# Mutating a minibinder against shikimate kinase

A phenylalanine, set among lysines and alanines, marks a largely helical site on the shikimate kinase of an alphaproteobacterium. All structures and binding outcomes here were computed, and none was measured.

Target: MAVEENLKSGILSSLTKPVALVGMMGAGKSHVGRELAEILGLKIYDSDKVIEDKAGQSVADIFKNFGEKKFRGAEHNTIIELLQRGPCIIATGGGALINPKTLEVLKKGSIMIWLDADFETLWERVQKSQTRPLLQTDNPEKKLKSLMQDRHPLYAQSHIHFKMNAGSQQQAHEALIKALYEYLNIGKV

Starting 88-residue binder: SIMFEFLKELIKENDSKKQKRKLRKFIRENPEEFEKFLEKVKNPGLLSEEEREFLKKYKGKMFFMIYGVVDDEDDRPLFRFVRAVNKL

Structure prediction before any mutation:
């Protein structure tokens, strides 16, 4: 239930950059991000929602009306803007690391946490949504597997690799907080 | 205004890299016009009906001509403009 106050205090005293959550669509970046932000008392930004608000339309409509290349450009510039807001939580889109310039600025300007969920978990979650433009194909299950393979090497460049388990939500939050604490305090050696 | 007439012509271009370069050049060459127009956007009572309708209609296109183009230039003035339009 309660997170150790020593871990929370140790994170907040050491954290000088945003924490960026990366990973596949359906990994839970927004949900985990909100919970992490609440526990740490930090602001959270969802980069896709920031883009949608500024564009005045959904990500699906952006892909239709402007194309993926324009979305990736806007994603890059939005992330740069968010990285300048000091310690906060940034939930990124599943394709955020495709642009190498975006990967570069996240590696330098944030603590990247890869939320690594297995295929079955991702597939179950993405089936509930029709707002995923890259899965609007004849065989979305095969497409998801292909995207996972293509993107795995990008997510693997994260500072923290966090495997998402089917255990209790409280235990997952505690494990994530502990992993972040250890990175910030052990990495200083 | 000179800024508004410029935007009306700018929106007709289909090449986003060209649009962004032209906008950056206009702002560099006309900084007082830019700041004056930006203040009208921030205080919408100063916008004409035509200006307000144009900015709302083309909000997405203006966003993507600026944010959708990645280059190594200083985009802070352009981002200020997008943020102001976003609040309309």
């Amino acid at each position: 239930m309660a997170v150790e106050e020593n871990l929370k205090s140790g994170i907040l005293s050491s954290l000088t950059k945003p924490v960026a959550l990366v990973g596949m669509m359906g990994a839970g970046k927004s949900h985990v991000g909100r919970e992490l932000a609440e526990i740490l008392g930090l602001k959270i930004y969802d980069s896709d929602k920031v883009i949608e608000d500024k564009a005045g339309q959904s990500v699906a409509d952006i892909f239709k009306n402007f194309g993926e290349k324009k979305f990736r450009g806007a994603e890059h510039n939005t992330i740069i803007e968010l990285l300048q807001r000091g310690p906060c939580i940034i939930a990124t889109g599943g394709g955020a690391l495709i642009n190498p310039k975006t990967l570069e600025v996240l590696k330098k300007g944030s603590i990247m946490i890869w939320l690594d969920a297995d295929f079955e978990t991702l597939w179950e979650r993405v089936q509930k949504s029709q707002t995923r433009p890259l899965l609007q194909t004849d065989n979305p299950e095969k497409k998801l597997k292909s995207l996972m393979q293509d993107r795995h090497p990008l997510y693997a460049q994260s500072h923290i690799h966090f495997k998402m388990n089917a255990g209790s939500q409280q235990q997952a939050h505690e494990a994530l907080i502990k992993a972040l604490y250890e990175y910030l305090n052990i990495g200083k050696v | 205004s000179i800024m508004f007439e410029f935007l009306k012509e700018l929106i007709k271009e289909n090449d986003s890299k060209k649009q962004k370069r032209k906008l950056r050049k206009f702002i560099r060459e006309n900084p007082e016009e830019f700041e004056k127009f930006l203040e009208k956007v921030k205080n919408p009572g100063l916008l004409s009906e035509e200006e307000r309708e144009f900015l709302k209609k083309y909000k997405g296109k203006m966003f993507f001509m600026i944010y959708g183009v990645v280059d190594d230039e200083d985009d802070r003035p352009l981002f200020r403009f997008v943020r102001a339009v976003n609040k309309l």

Each trial mutated the best binder so far, called the incumbent.

## 1. Met65Gln + Val70Asp

Binder Met65 had no steady contact, while loop residue Val70 lay against target Gly73 and His76. The pair was predicted to bind worse. Asp70 formed a salt bridge with target Lys101, but Gln65 only grazed target Lys70. Lost contacts, including binder Phe63 with target Ile51, may have outweighed the bridge.

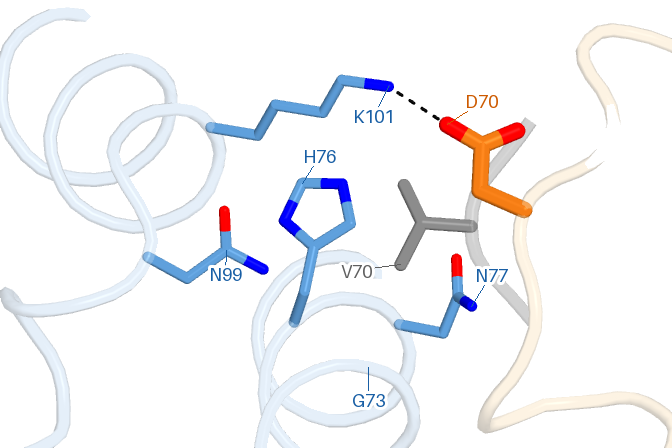
Val70Asp near target His76 and Lys101, with the old side chain gray, the new one orange and target residues blue. Throughout, dashed lines are the polar contacts of just the one model drawn; the text follows the consensus of the predictions, so the two can differ.

## 2. Phe64Trp + Val70Leu + Phe79Val + Arg83Leu

Besides Val70, this trial replaced helical Phe64, which touched target Ala55, Ile62, Phe66, Lys70 and Ala74; Phe79, which touched target Asn77; and Arg83, which paired with target Glu81. Against the incumbent, predicted affinity fell sharply. No reliable pose emerged. Tryptophan may have crowded the patch, and leucine could not keep the salt bridge.

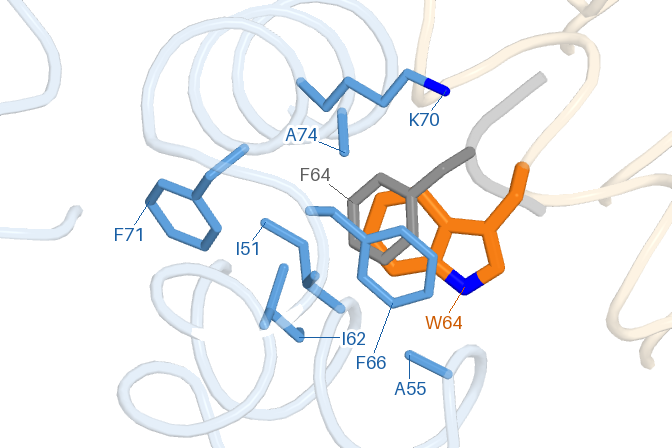
Phe64Trp beside target Ile62 and Phe66.

## 3. Phe63Leu + Tyr67Trp + Val69Ala + Val70Pro

Helical Phe63 rested on target Ile51, Lys54, Ala55 and Ala74, and Tyr67 hydrogen-bonded to target Lys54, Ala74, Asn77 and Glu81. In the following loop, the Val69 backbone bonded to target Asn77, and Val70 met target His76. The mutations seemed to diminish modelled affinity greatly. The placement became uncertain, perhaps because both aromatic contacts changed together.

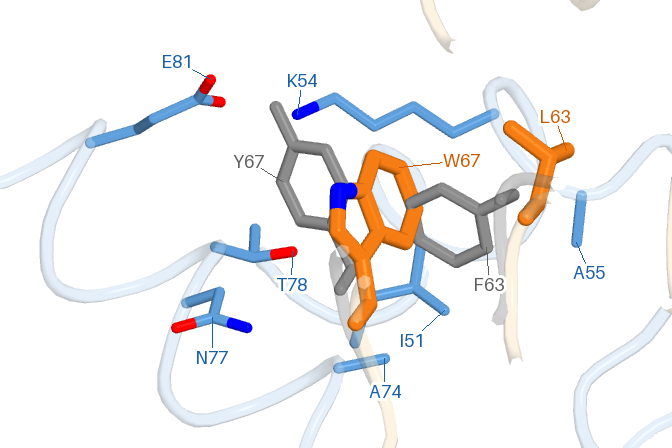
Tyr67Trp and Phe63Leu near target Ile51, Ala74 and Glu81.

## 4. Tyr67Gly + Val82Met

Tyr67 carried several hydrogen bonds, whereas Val82, on the last helix, only brushed target Lys54. These substitutions strongly reduced predicted affinity, leaving no dependable pose. Glycine removed the ring and hydroxyl and probably loosened the helix.

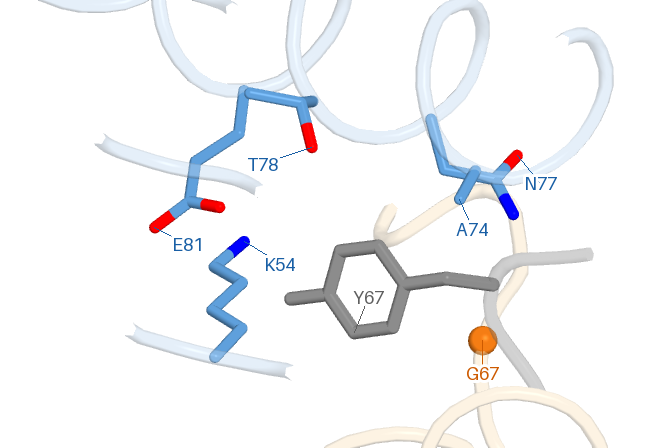
Tyr67Gly near target Asn77 and Glu81.

## 5. Phe63Ala + Gly68Pro + Phe79Gln + Arg83Ala

Phe63, Phe79 and Arg83 all engaged the target, and loop residue Gly68 skimmed target Gly73 and its neighbors. This binder was expected to bind far worse. It could not be placed confidently, plausibly because two rings and a salt bridge were removed together.

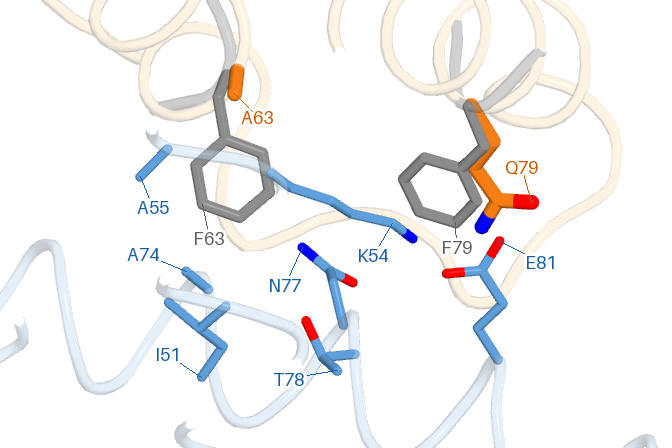
Phe63Ala and Phe79Gln, laid onto the earlier pose, near target Ile51 and Asn77.

## 6. Phe64Leu + Val70Asp

Phe64 covered the patch around target Phe66, and Val70 touched target Gly73 and His76. The variant showed a gain in predicted affinity and became the incumbent. Leu64 kept the packing except against target Ala74, and Asp70 again paired with target Lys101. Since Asp70 also appeared in trial 1, the difference probably lay in the better fit of leucine or in keeping Met65.

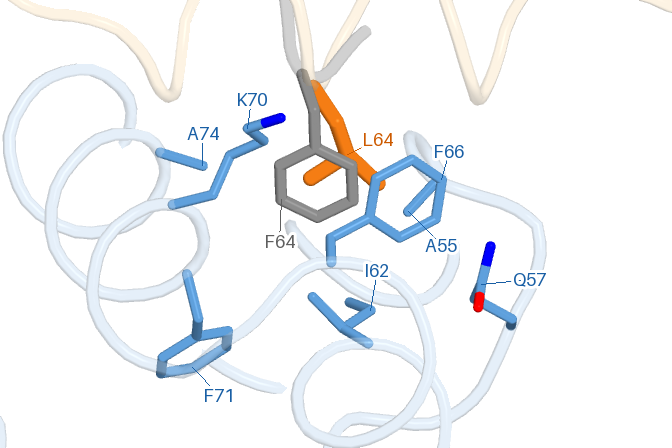
Phe64Leu beside target Ala55, Ile62 and Phe66.

## 7. Lys59Arg + Phe79Leu + Arg83His + Asn86Pro

Helical Lys59 now barely reached target Lys54, on which Asn86 rested; Phe79 and Arg83 held target Asn77 and Glu81. The set seemed to diminish computed affinity. Arg59 bonded to the backbone of target Asp53, and Pro86 still touched target Lys54. However, Leu79 lost contact and His83 replaced the salt bridge with a hydrogen bond, likely weakening the last helix's hold.

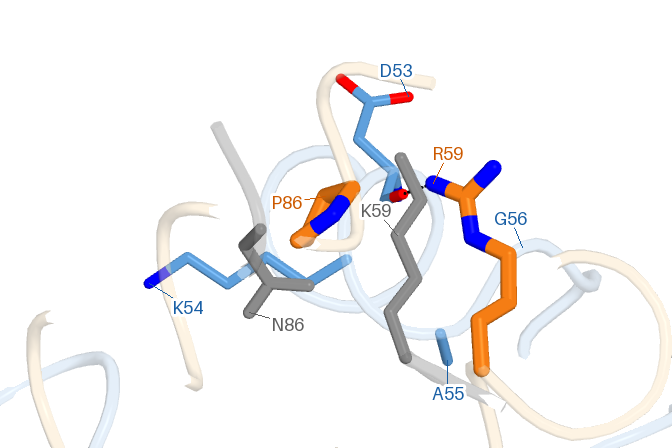
Lys59Arg and Asn86Pro near target Asp53 and Lys54.

## 8. Tyr67Ala + Phe79Val

Both binder rings packed against target Asn77, and Tyr67 also bonded to target Glu81. The substitutions reduced predicted affinity. Ala67 settled against target Lys70, Gly73 and Ala74, while Val79 lost contact and Arg83 lost its salt bridge. New backbone hydrogen bonds nearby apparently did not compensate.

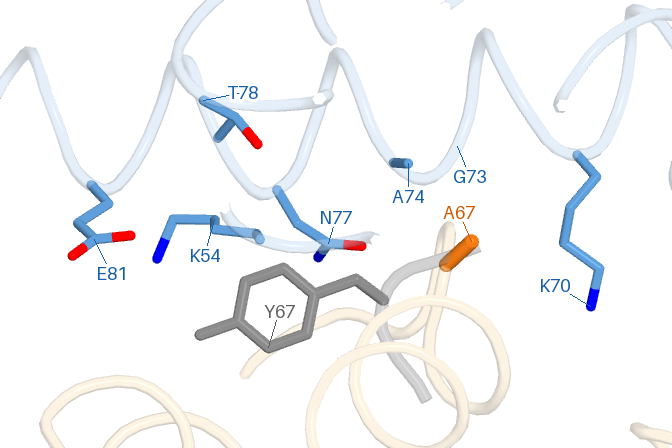
Tyr67Ala near target Gly73, Ala74 and Asn77.

## 9. Val69Thr + Val82Ser

Val69 only grazed target Lys70, and Val82 had no steady partner. The resulting binder was predicted to bind better, and both mutations were carried forward. Thr69 hydrogen-bonded to target Lys70, and binder Asn86 to the backbone of target Lys54; Ser82 made no lasting contact. A hydroxyl plausibly suited the lysine better than a methyl, although neither mutation was tested alone.

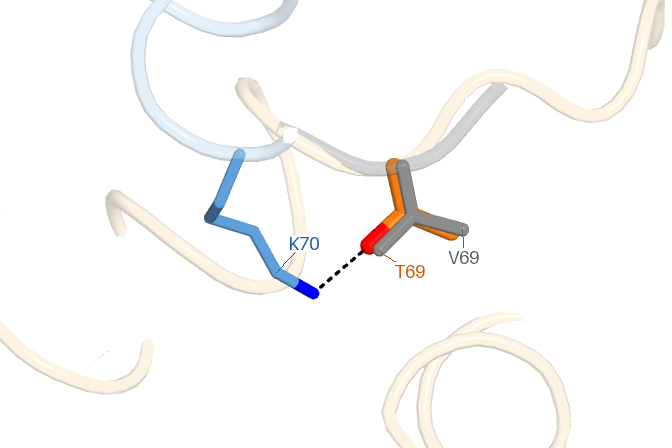
Val69Thr beside target Lys70.

## 10. Phe63Glu + Arg83Pro

Phe63 lay across target Ile51 and Ala55, and Arg83 paired with target Glu81. Compared with the incumbent, the variant showed a large loss of predicted affinity and had no credible pose. A charge on a mostly nonpolar patch and a proline within a helix were both likely liabilities.

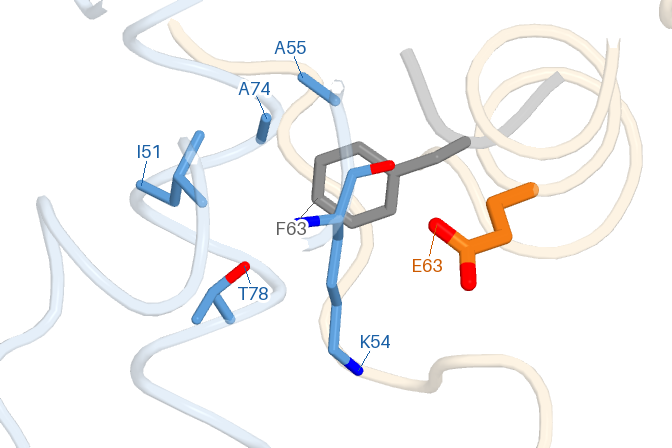
Phe63Glu, laid onto the earlier pose, near target Ile51 and Ala55.

## 11. Phe63Val + Asp70Glu

Phe63 spanned two target helices, and Asp70 paired with target Lys101. The pair seemed to diminish modelled affinity severely. No pose was convincing. Because glutamate preserved the charge, the missing ring was the likelier cause.

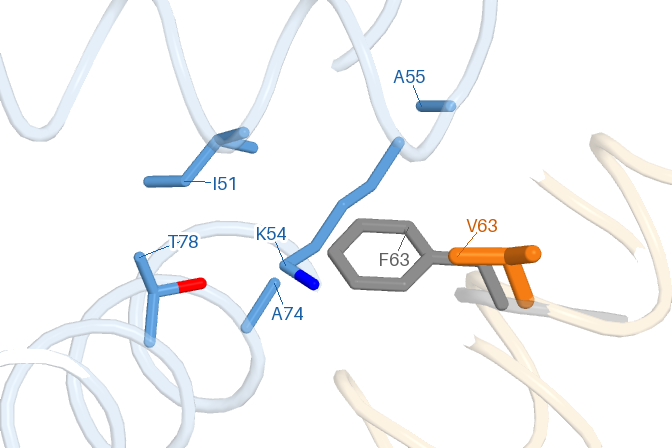
Phe63Val near target Ile51, Ala55 and Ala74.

## 12. Lys59Pro + Leu64Phe

Lys59 made only glancing contact with target Lys54, and Leu64 touched target Ala55, Ile62 and Phe66. These substitutions greatly reduced predicted affinity. Phe64 regained target Lys70 and Ala74, and Asp70 added contacts, but binder Phe63 left target Ile51, and Thr69 and Asn86 each lost a hydrogen bond. Proline may have distorted the helix, or the larger ring displaced its neighbor.

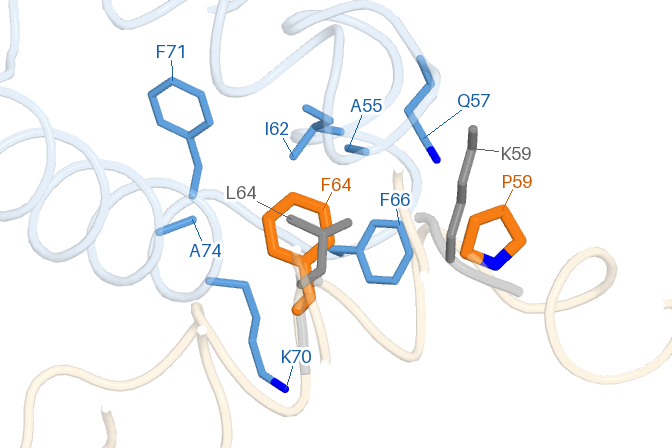
Leu64Phe and Lys59Pro, with target Ala55, Ile62 and Phe66.

## 13. Ser16Glu + Phe63Leu + Tyr67Ala + Asp72Leu

Helical Ser16 bonded to target Lys70, loop residue Asp72 paired with target Lys101, and Phe63 and Tyr67 flanked target Ala74. The variant was expected to bind much worse. Its position was unresolved, probably because both rings and a salt bridge were lost.

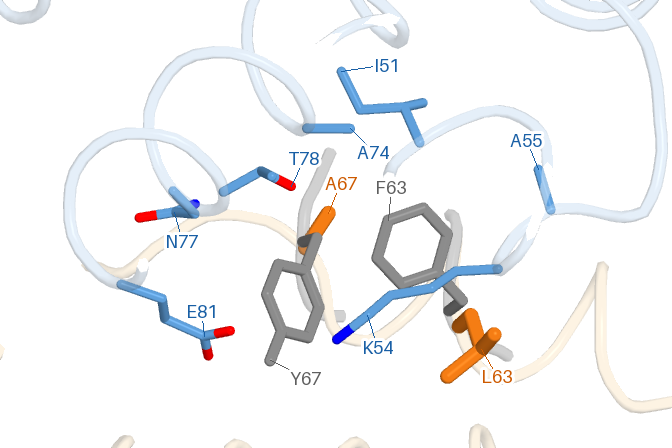
Tyr67Ala and Phe63Leu, laid onto the earlier pose, near target Ala74 and Glu81.

## 14. Tyr67Leu + Phe79His

Tyr67 and Phe79 shared target Asn77, with the tyrosine also reaching target Glu81. Relative to the incumbent, predicted affinity dropped steeply. Leu67 kept the backbone hydrogen bonds, but His79 scarcely met target Asn77, and both Leu67 and Arg83 failed to hold target Glu81. Backbone bonding alone appeared insufficient.

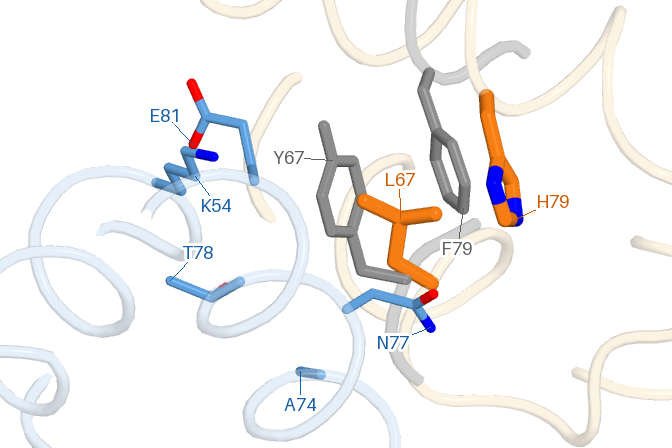
Tyr67Leu and Phe79His near target Asn77 and Glu81.

## 15. Gln19Phe + Glu49Lys + Met65Gln + Arg76Glu

None of these helical binder residues had a steady target contact. Together the mutations seemed to enhance predicted affinity, and all were kept. Only Gln65 engaged the target, hydrogen-bonding to its Lys70. Binder Thr69 exchanged that lysine for a backbone bond to target Asn77, and Asp70 gained target His76 and Asn99. Met65Gln had accompanied a loss in trial 1, so its value may depend on context; contacts did not explain any contribution from the other three.

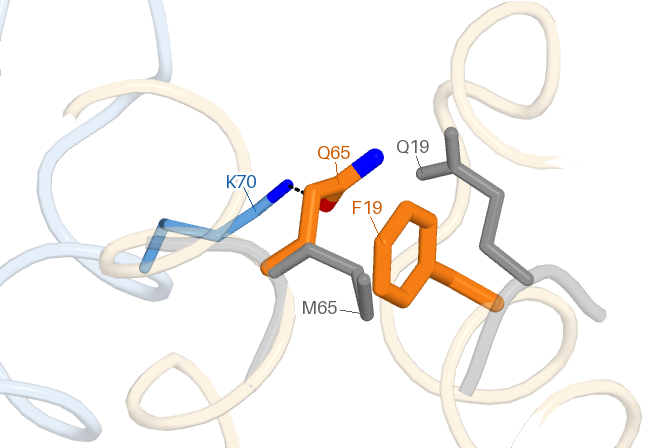
Met65Gln and Gln19Phe, with target Lys70.

## What the predictions favor

The trial 15 design was the overall best, with a confident modelled interface and far better predicted binding than the start. It carried Gln19Phe + Glu49Lys + Phe64Leu + Met65Gln + Val69Thr + Val70Asp + Arg76Glu + Val82Ser.

Final binder: SIMFEFLKELIKENDSKKFKRKLRKFIRENPEEFEKFLEKVKNPGLLSKEEREFLKKYKGKMFLQIYGTDDDEDDEPLFRFSRAVNKL

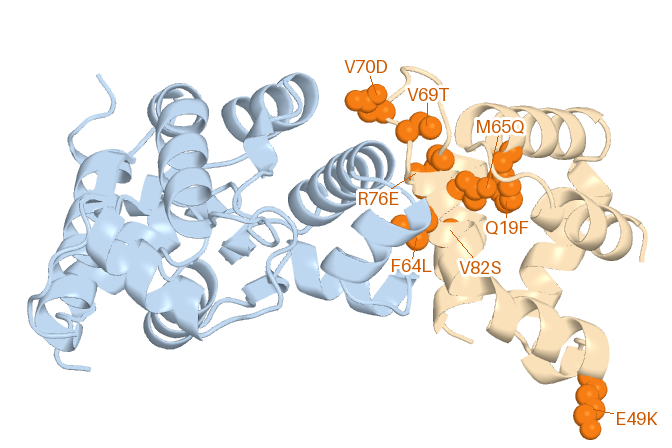
The final complex, with the target pale blue, the binder pale orange and side chains that differ from the start as orange spheres.

The predictions favored a nonpolar center: binder Phe63 over target Ile51, Ala55 and Ala74, and the smaller Leu64 against target Ile62 and Phe66. Beside it, binder Tyr67 and Phe79 packed on target Asn77, while the tyrosine hydroxyl and binder Arg83 held target Glu81. The rim favored polar partners, with binder Ser16 and Gln65 at target Lys70, Asn86 at target Lys54, and acidic Asp70 and Asp72 near target Lys101.

Although no mutation was tested alone, the predictions argued against replacing binder Phe63, Tyr67, Phe79 or Arg83, enlarging Leu64, or placing proline in the interface helices or the loop between them.